Substitutions in a minibinder against a PIG-L family deacetylase

The starting design was a helical minibinder of 75 residues, modelled with its first, second and fourth helices against a PIG-L family deacetylase from Pseudomonadota. All structures and changes in binding came from calculation, not measurement.

Target sequence: MSSRGDAWLLSPHCDDIAYSLAGRLLSGTERGPGVRLLTIFSQSRFAPYAPTLNTQAQISSWRQAEEARFCAALHLAHESLDLAEAPLRGYPDVDSLFIVDGVIPDDPALEHLEQQLRQRLAQARPARVYAPLGVGGHIDHLLTRRAAQRVFADICPLLLYEDLPYAGELSAGALAHQLARTARGLRPLLTPLADWLPEKLRHLAGYASQVAEKDLASVATHAHLIGGERVWTLG

Starting binder sequence: MKYTDEEIRAMAKQYIKDQLEEQGLPQNADGLQALFEIFQQGDFEAYFRENGLEDPADAKRLHNAVDSLLKFALR

In silico complex, binder last:
């Protein structure tokens, strides 16, 4: 058996890997101390379900602790890159934050993220990289995908996960419409979840500052609709 | 259901823009945060039904779209 190597899991925000890949991790497809989660935009001012957190420092620390606990429970290596979330970078409204049909704006965070990834690539080579597919169009997810494509496309396989909770809030038709664009030329890889779905939801609920019961329900509905968790790749 | 998902999302975006202006809230993250907090406290599903979305399914879809856009815009 050839070396499995280390997978790198690119998480735009704290919680994105738990939302989109926890089942794949729990089922054993991507498990082990060599699997590394990199949280990109870990500076935040938003904790909707933790009203006692009032500052960027408090909120960022709390959310990073939620991600660290998830990583510890699944035996993942964890690092935060400390880029600021889009609202802290001058994205003032929903049209600028969610880009479905437009051009990704010139954002210095893209070059910054590429540099951070290349620095780590110089120290170790991943066997494969997971990045967001971009369903829902959140700018930070789109920048993360683009950086991953630019840095890793000629280095190792790139697997693009369906962005939950966003994908779970779309009807089957709306999801198919977005996938026709965002997953053009890619093939799906389904991880059946059946017995792993309750455990995934339990871990996701641990992000108490970010995740409500309606979000857990949305994720469960999506898992039932498609038969599990799905990532997309060239081949 | 009278409206497509794309139409509901466009209506949700327009609602948010209109409400920031009508509430005198800034067109930035602080204004979005304030609107999110207001939206959490009201019965806006009923409001949408009473203001032109007679189909309860469409009113619920619009409510959920506004809630999700506000929540996820702030991260």
């Amino acid at each position: 058996m050839s070396s499995r190597g280390d997978a790198w899991l690119l998480s735009p925000h704290c919680d994105d890997i738990a939302y989109s890949l926890a089942g794949r991790l729990l089922s054993g497809t991507e498990r082990g101390p060599g699997v590394r989660l990199l949280t990109i935009f870990s500076q935040s001012r938003f904790a909707p379900y933790a009203p006692t957190l009032n500052t960027q420092a408090q909120i960022s620390s709390w959310r990073q602790a939620e991600e660290a606990r998830f990583c510890a429970a699944l035996h993942l290596a964890h690092e935060s890159l400390d880029l600021a979330e889009a609202p802290l970078r001058g994205y003032p409204d929903v049209d600028s934050l969610f880009i479905v049909d437009g051009v990704i704006p010139d954002d210095p965070a893209l070059e910054h993220l590429e540099q951070q990834l290349r620095q780590r690539l110089a120290q170790a080579r991943p066997a494969r990289v997971y990045a967001p597919l971009g369903v829902g169009g959140h700018i930070d997810h789109l920048l993360t995908r683009r950086a991953a494509q630019r840095v890793f496309a000629d280095i190792c396989p790139l697997l693009l996960y369906e962005d939950l909770p966003y994908a779970g809030e779309l009807s089957a038709g709306a999801l198919a419409h977005q996938l026709a664009r965002t997953a053009r030329g890619l093939r799906p890889l389904l991880t059946p979840l059946a017995d792993w779905l309750p455990e995934k939801l339990r871990h996701l609920a641990g992000y108490a500052s970010q995740v409500a019961e309606k979000d857990l329900a949305s994720v469960a509905t999506h898992a039932h609709l498609i038969g599990g968790e799905r990532v997309w790749t060239l081949g | 259901m009278k409206y497509t998902d794309e139409e509901i999302r466009a209506m949700a975006k327009q609602y948010i823009k209109d409400q920031l202006e009508e509430q005198g809230l800034p067109q930035n993250a602080d204004g979005l945060q304030a609107l999110f907090e207001i939206f959490q406290q009201g019965d806006f599903e009923a409001y949408f039904r009473e203001n032109g979305l007679e189909d309860p399914a469409d009113a619920k879809r619009l409510h959920n779209a506004v809630d999700s856009l506000l929540k996820f815009a702030l991260r």

In the binder's fourth helix, Phe72 lay against target Phe98, Pro165, Tyr166 and Glu169, while Lys71 paired with target Asp215. The terminal Arg75 reached target Asp15 and Asp16. The first helix rested by target Val94 and Asp95, and the second by target Phe46 and Pro48. Each trial altered the working design, meaning the best binder so far.

Trial 1 combined p.Asp5Asn and p.Arg9Thr, and computed binding held about level. Binder Asp5 had hydrogen-bonded to target Ser171, a role that passed to binder Glu6, and binder Arg9 had little contact to lose. That handover may explain the tolerance. Neither substitution was kept.

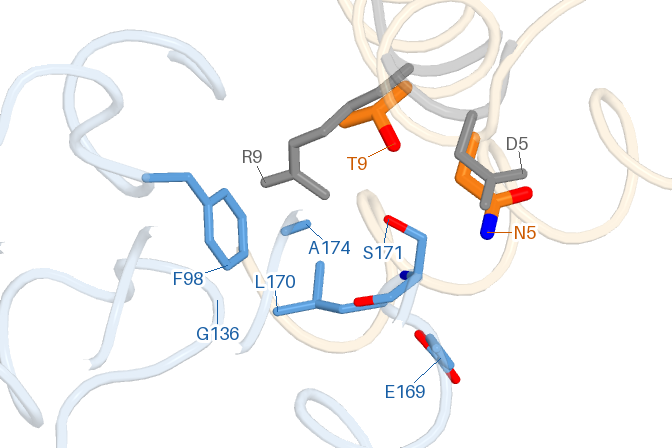
Substitutions p.Asp5Asn and p.Arg9Thr near target Phe98, Ser171 and Ala174, with old side chains gray, new ones orange and target residues blue. These views use one predicted model apiece and draw its polar contacts as dashes; the discussion ignores those that don't recur across predictions.

In trial 2, p.Leu74Ala sent computed binding sharply down. Alanine still met target Phe46 from the fourth helix, but binder Phe36 left that ring and gained contact with target Tyr49. The bulk of leucine probably supported this hydrophobic cluster.

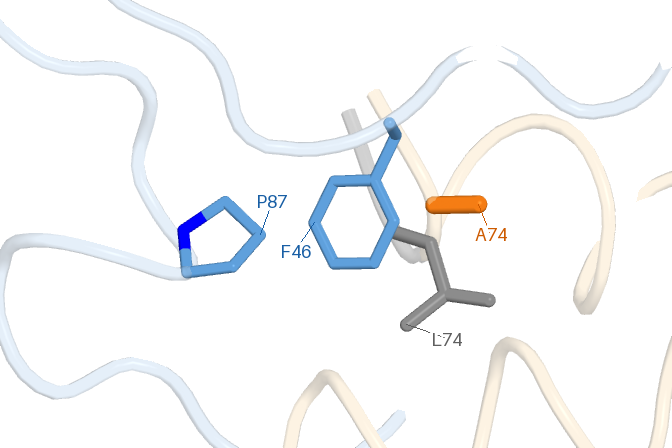
Substitution p.Leu74Ala beside target Phe46 and Pro87.

Trial 3 paired p.Phe36Leu with p.Arg75Pro and was strongly disfavored by the calculation. No reliable placement of the binder emerged. Proline cannot reproduce arginine's salt bridges to target Asp15 and Asp16, and leucine lacks the ring that lay against target Phe46, so either loss could have mattered.

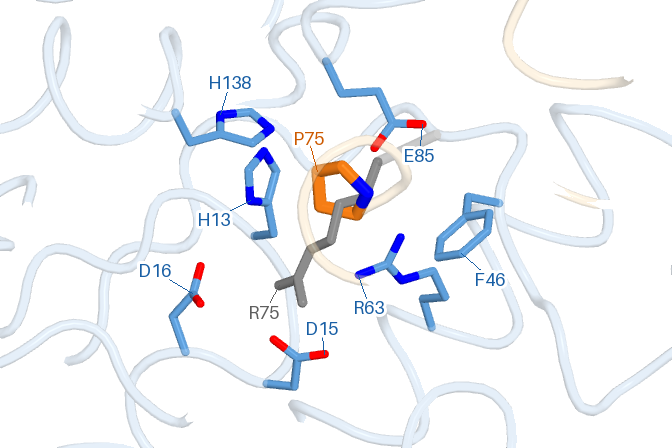
Substitution p.Arg75Pro with target His13, Asp15, Asp16 and His138.

With p.Leu32Gln in trial 4, computed binding went down. This second-helix leucine had only grazed the target, and glutamine found no lasting partner. The binder shifted, and its Lys17 lost a salt bridge to target Asp95. Leucine may have helped position the helices.

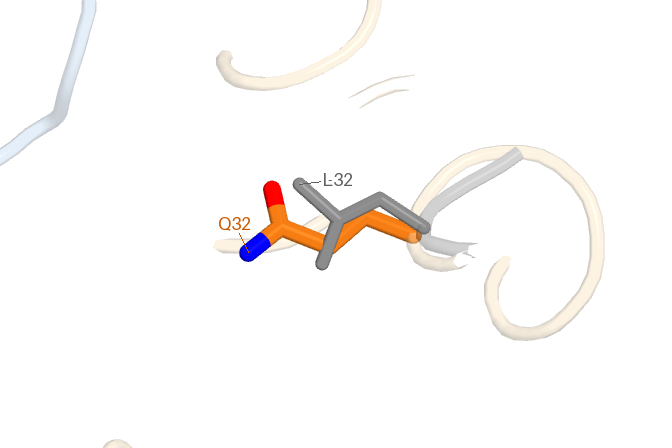
Substitution p.Leu32Gln, with the old binder overlaid on the new pose and no target residue near enough to draw.

The calculation disfavored trial 5, p.Lys17Tyr with p.Gln27Met. Tyrosine packed against target Asp93 and Val94, and the loop methionine also met Asp93, but the salt bridge to target Asp95 became a hydrogen bond. The lost charge pair may have outweighed the added packing, though neither substitution was tested alone.

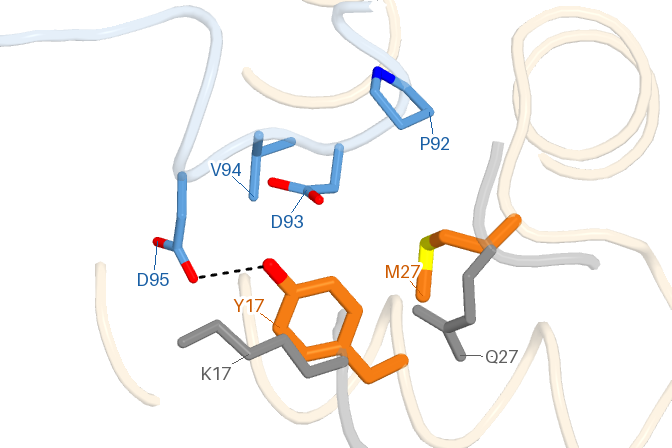
Substitutions p.Lys17Tyr and p.Gln27Met along target Pro92, Asp93, Val94 and Asp95.

Trial 6 introduced p.Leu32Lys and p.Gln41Ser, and computed binding fell. Neither new side chain held a target contact. As in trial 4, binder Lys17 lost its bridge to target Asp95 and binder Phe36 left target Phe46, again suggesting that position 32 suited a nonpolar residue.

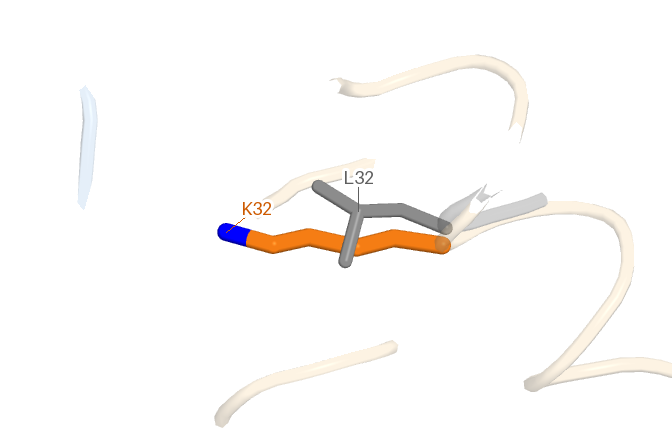
Substitution p.Leu32Lys, with the old binder superimposed on the new pose and no target residue within drawing range.

In trial 7, p.Lys71Arg lowered computed binding. Lysine had packed against target Phe46 and Tyr49 and hydrogen-bonded to Tyr49 and the backbone of target Gln210. Arginine kept the salt bridge to target Asp215 but gave up those other contacts, settling against the like-charged target Lys214, plausibly a poor exchange.

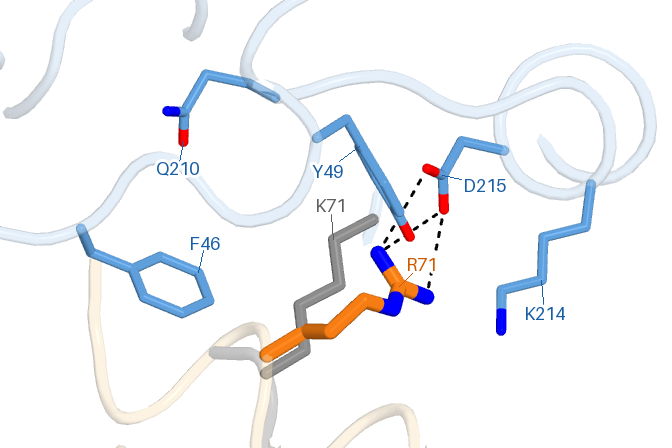
Substitution p.Lys71Arg among target Phe46, Tyr49, Gln210, Lys214 and Asp215.

Trial 8 joined p.Phe36Tyr to p.Lys71Arg, and computed binding went up. Tyrosine preserved the packing against target Phe46 and Pro48. Arginine, though still near target Lys214, now engaged target Phe46 and Tyr49 as well as Asp215. Since arginine alone had been disfavored, tyrosine appeared to make the difference, perhaps by helping to seat it. Both entered the working design.

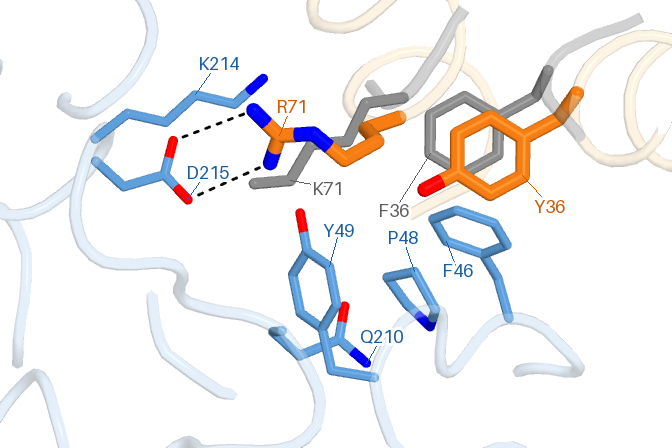
Substitutions p.Phe36Tyr and p.Lys71Arg with target Phe46, Pro48, Tyr49 and Asp215.

Trial 9, p.Ile16Val with p.Arg75Glu, brought a steep drop in computed binding. Glutamate put a negative charge beside target Asp15 and Asp16, replacing salt bridges with repulsion. This was the likelier cause, although the shorter valine also surrendered most of its contact with target Val94.

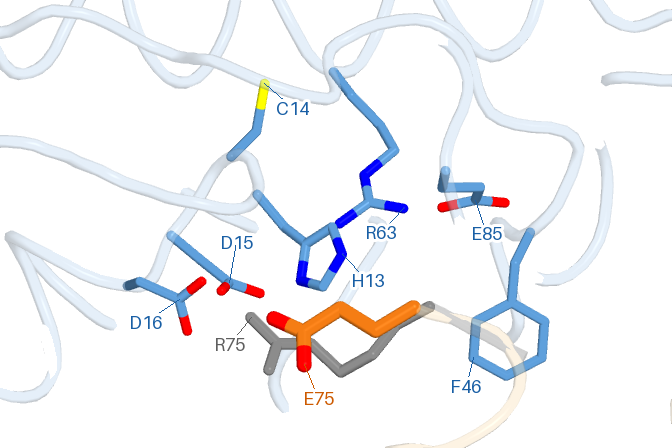
Substitution p.Arg75Glu near target His13, Asp15, Asp16 and Arg63.

The calculation heavily disfavored p.Ala29Thr with p.Phe72His in trial 10. Threonine met target Pro87 as alanine had. Histidine retained much of the ring packing and hydrogen-bonded to target Glu169, but binder Ile16 and Tyr36 lost contact with target Val94 and Pro48, respectively. A smaller, more polar ring may have suited the site poorly, but the pairing obscured each substitution's share.

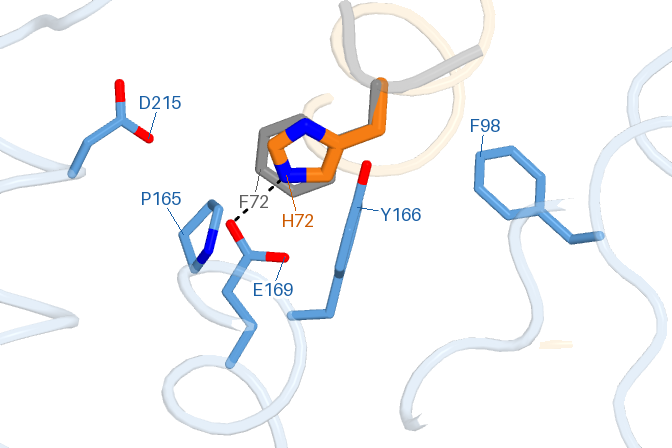
Substitution p.Phe72His among target Phe98, Pro165, Tyr166 and Glu169.

In trial 11, p.Gln33Met raised computed binding. Glutamine had only brushed target Arg45 and Phe46 from the second helix, whereas methionine packed against both, and binder Leu74 gained contact with target Pro87. A flexible nonpolar chain probably fitted better against the aromatic ring and arginine's hydrocarbon stem. The substitution was carried forward.

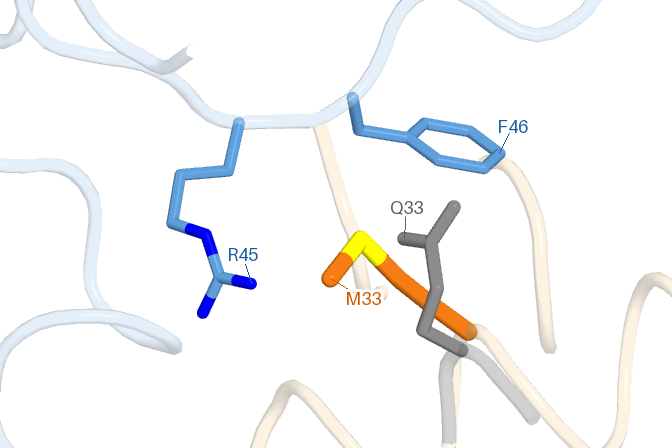
Substitution p.Gln33Met beside target Arg45 and Phe46.

Trial 12 tested p.Phe72His alone, and computed binding went down. Histidine again hydrogen-bonded to target Glu169, but lost phenylalanine's packing against that residue and target Pro165. New polar contacts apparently did not repay the loss of nonpolar surface.

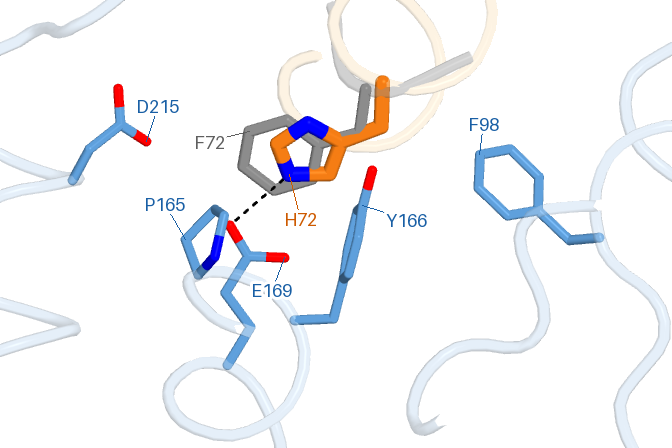
Substitution p.Phe72His with target Phe98, Pro165, Tyr166 and Glu169.

Trial 13 combined p.Lys13Tyr and p.Ala29Ile and was favored by the calculation. Lysine had by then only skimmed target Val94 and Asp95, while tyrosine packed against Val94. Isoleucine extended alanine's contact with target Pro87 to target Arg45 and Leu88. Either or both gains in packing could have been responsible, and both substitutions joined the working design.

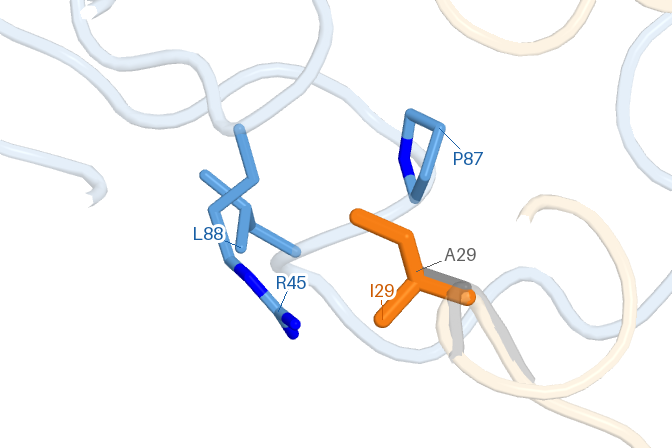
Substitution p.Ala29Ile beside target Arg45, Pro87 and Leu88.

In trial 14, p.Tyr13Arg left computed binding essentially unchanged. Arginine kept the contact with target Val94 and added a salt bridge to target Asp95, perhaps too exposed to water to give a net gain. Tyrosine stayed.

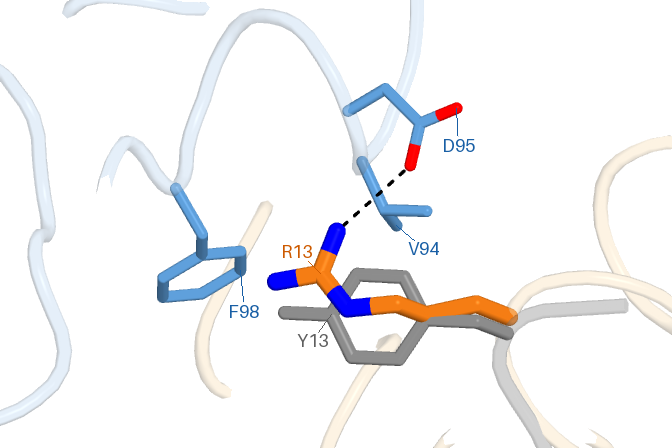
Substitution p.Tyr13Arg near target Val94, Asp95 and Phe98.

With p.Ala73Val in trial 15, computed binding fell a long way. Both residues packed against target Leu97 and Phe98, but with valine, binder Ile16 lost target Val94 and binder Leu74 lost target Pro87. The branched side chain may have been too bulky for a close fit, and valine also suits helices less well than alanine.

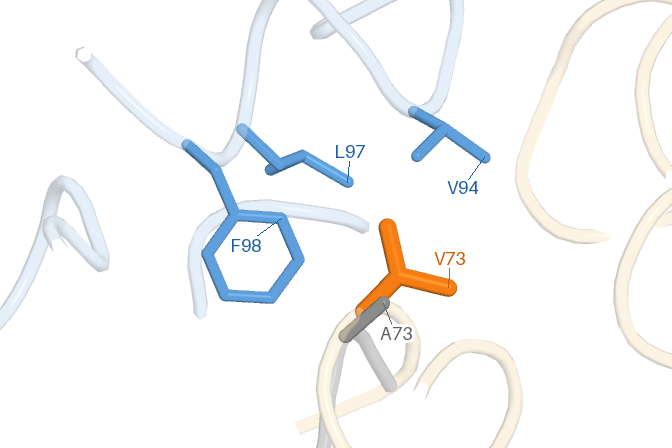
Substitution p.Ala73Val beside target Val94, Leu97 and Phe98.

Trial 16 brought together p.Leu32Gln and p.Phe72His, which the calculation strongly disfavored. Leucine had been resting against target Asp93, and phenylalanine against target Pro165, Tyr166 and Glu169. The new pose was too uncertain for contacts to explain the result, but each substitution had already been disfavored alone.

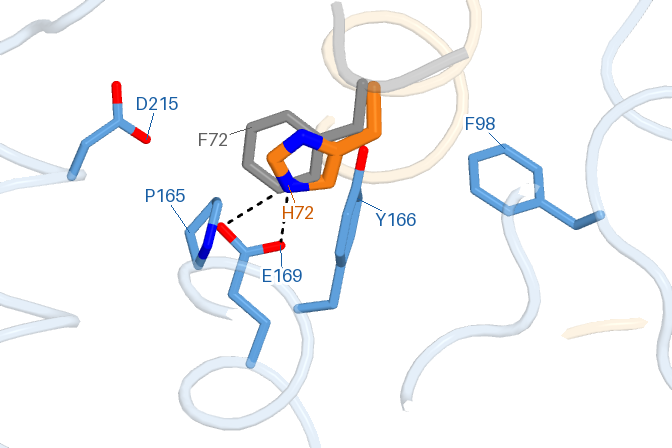
Substitution p.Phe72His shown with target Phe98, Pro165, Tyr166 and Glu169.

Trial 17, p.Leu69Ile, made no appreciable difference to computed binding. This fourth-helix position traded packing against target Phe98 for packing against target Val94, apparently an even hydrophobic exchange. Leucine was retained.

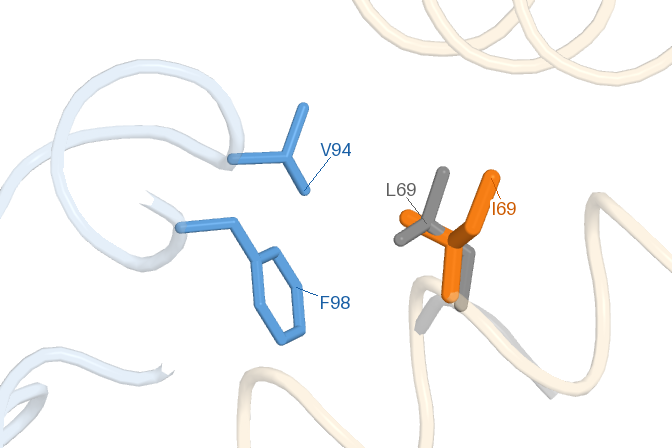
Substitution p.Leu69Ile near target Val94 and Phe98.

The best design overall was therefore that of trial 13, carrying p.Lys13Tyr, p.Ala29Ile, p.Gln33Met, p.Phe36Tyr and p.Lys71Arg. Its computed binding was far above that of the start, and its interface was predicted with confidence.

Final binder sequence: MKYTDEEIRAMAYQYIKDQLEEQGLPQNIDGLMALYEIFQQGDFEAYFRENGLEDPADAKRLHNAVDSLLRFALR

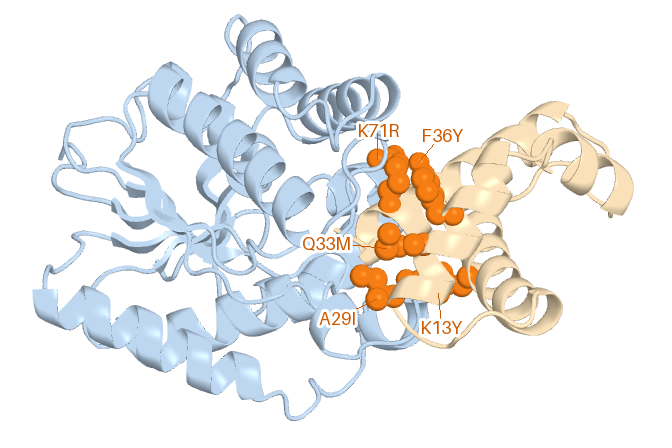
The whole final complex, with the target pale blue, the binder pale orange and side chains that differ from the start as orange spheres.

For this target, the predictions favored positive binder side chains facing acidic sites: Arg75 at target Asp15 and Asp16, Lys17 at target Asp95, and Arg71 at target Asp215, the last an improvement only alongside binder Tyr36. They also favored broad nonpolar packing, with binder Ile29, Met33, Tyr36 and Leu74 covering the target's Arg45, Phe46, Pro48 and Pro87 patch, binder Phe72 against target Pro165 and Tyr166, and binder Tyr13 and Ile16 against target Val94. A small alanine at binder position 73 and leucine at 32 were preferred, while positions 5, 9, 13 and 69 tolerated the alternatives tried.

The predictions argued against polar replacements at binder positions 32 and 72, extra bulk at 73 and a shorter side chain at 74. Variants lacking the positive charge at 17 or 75 were also disfavored, although each carried a second substitution.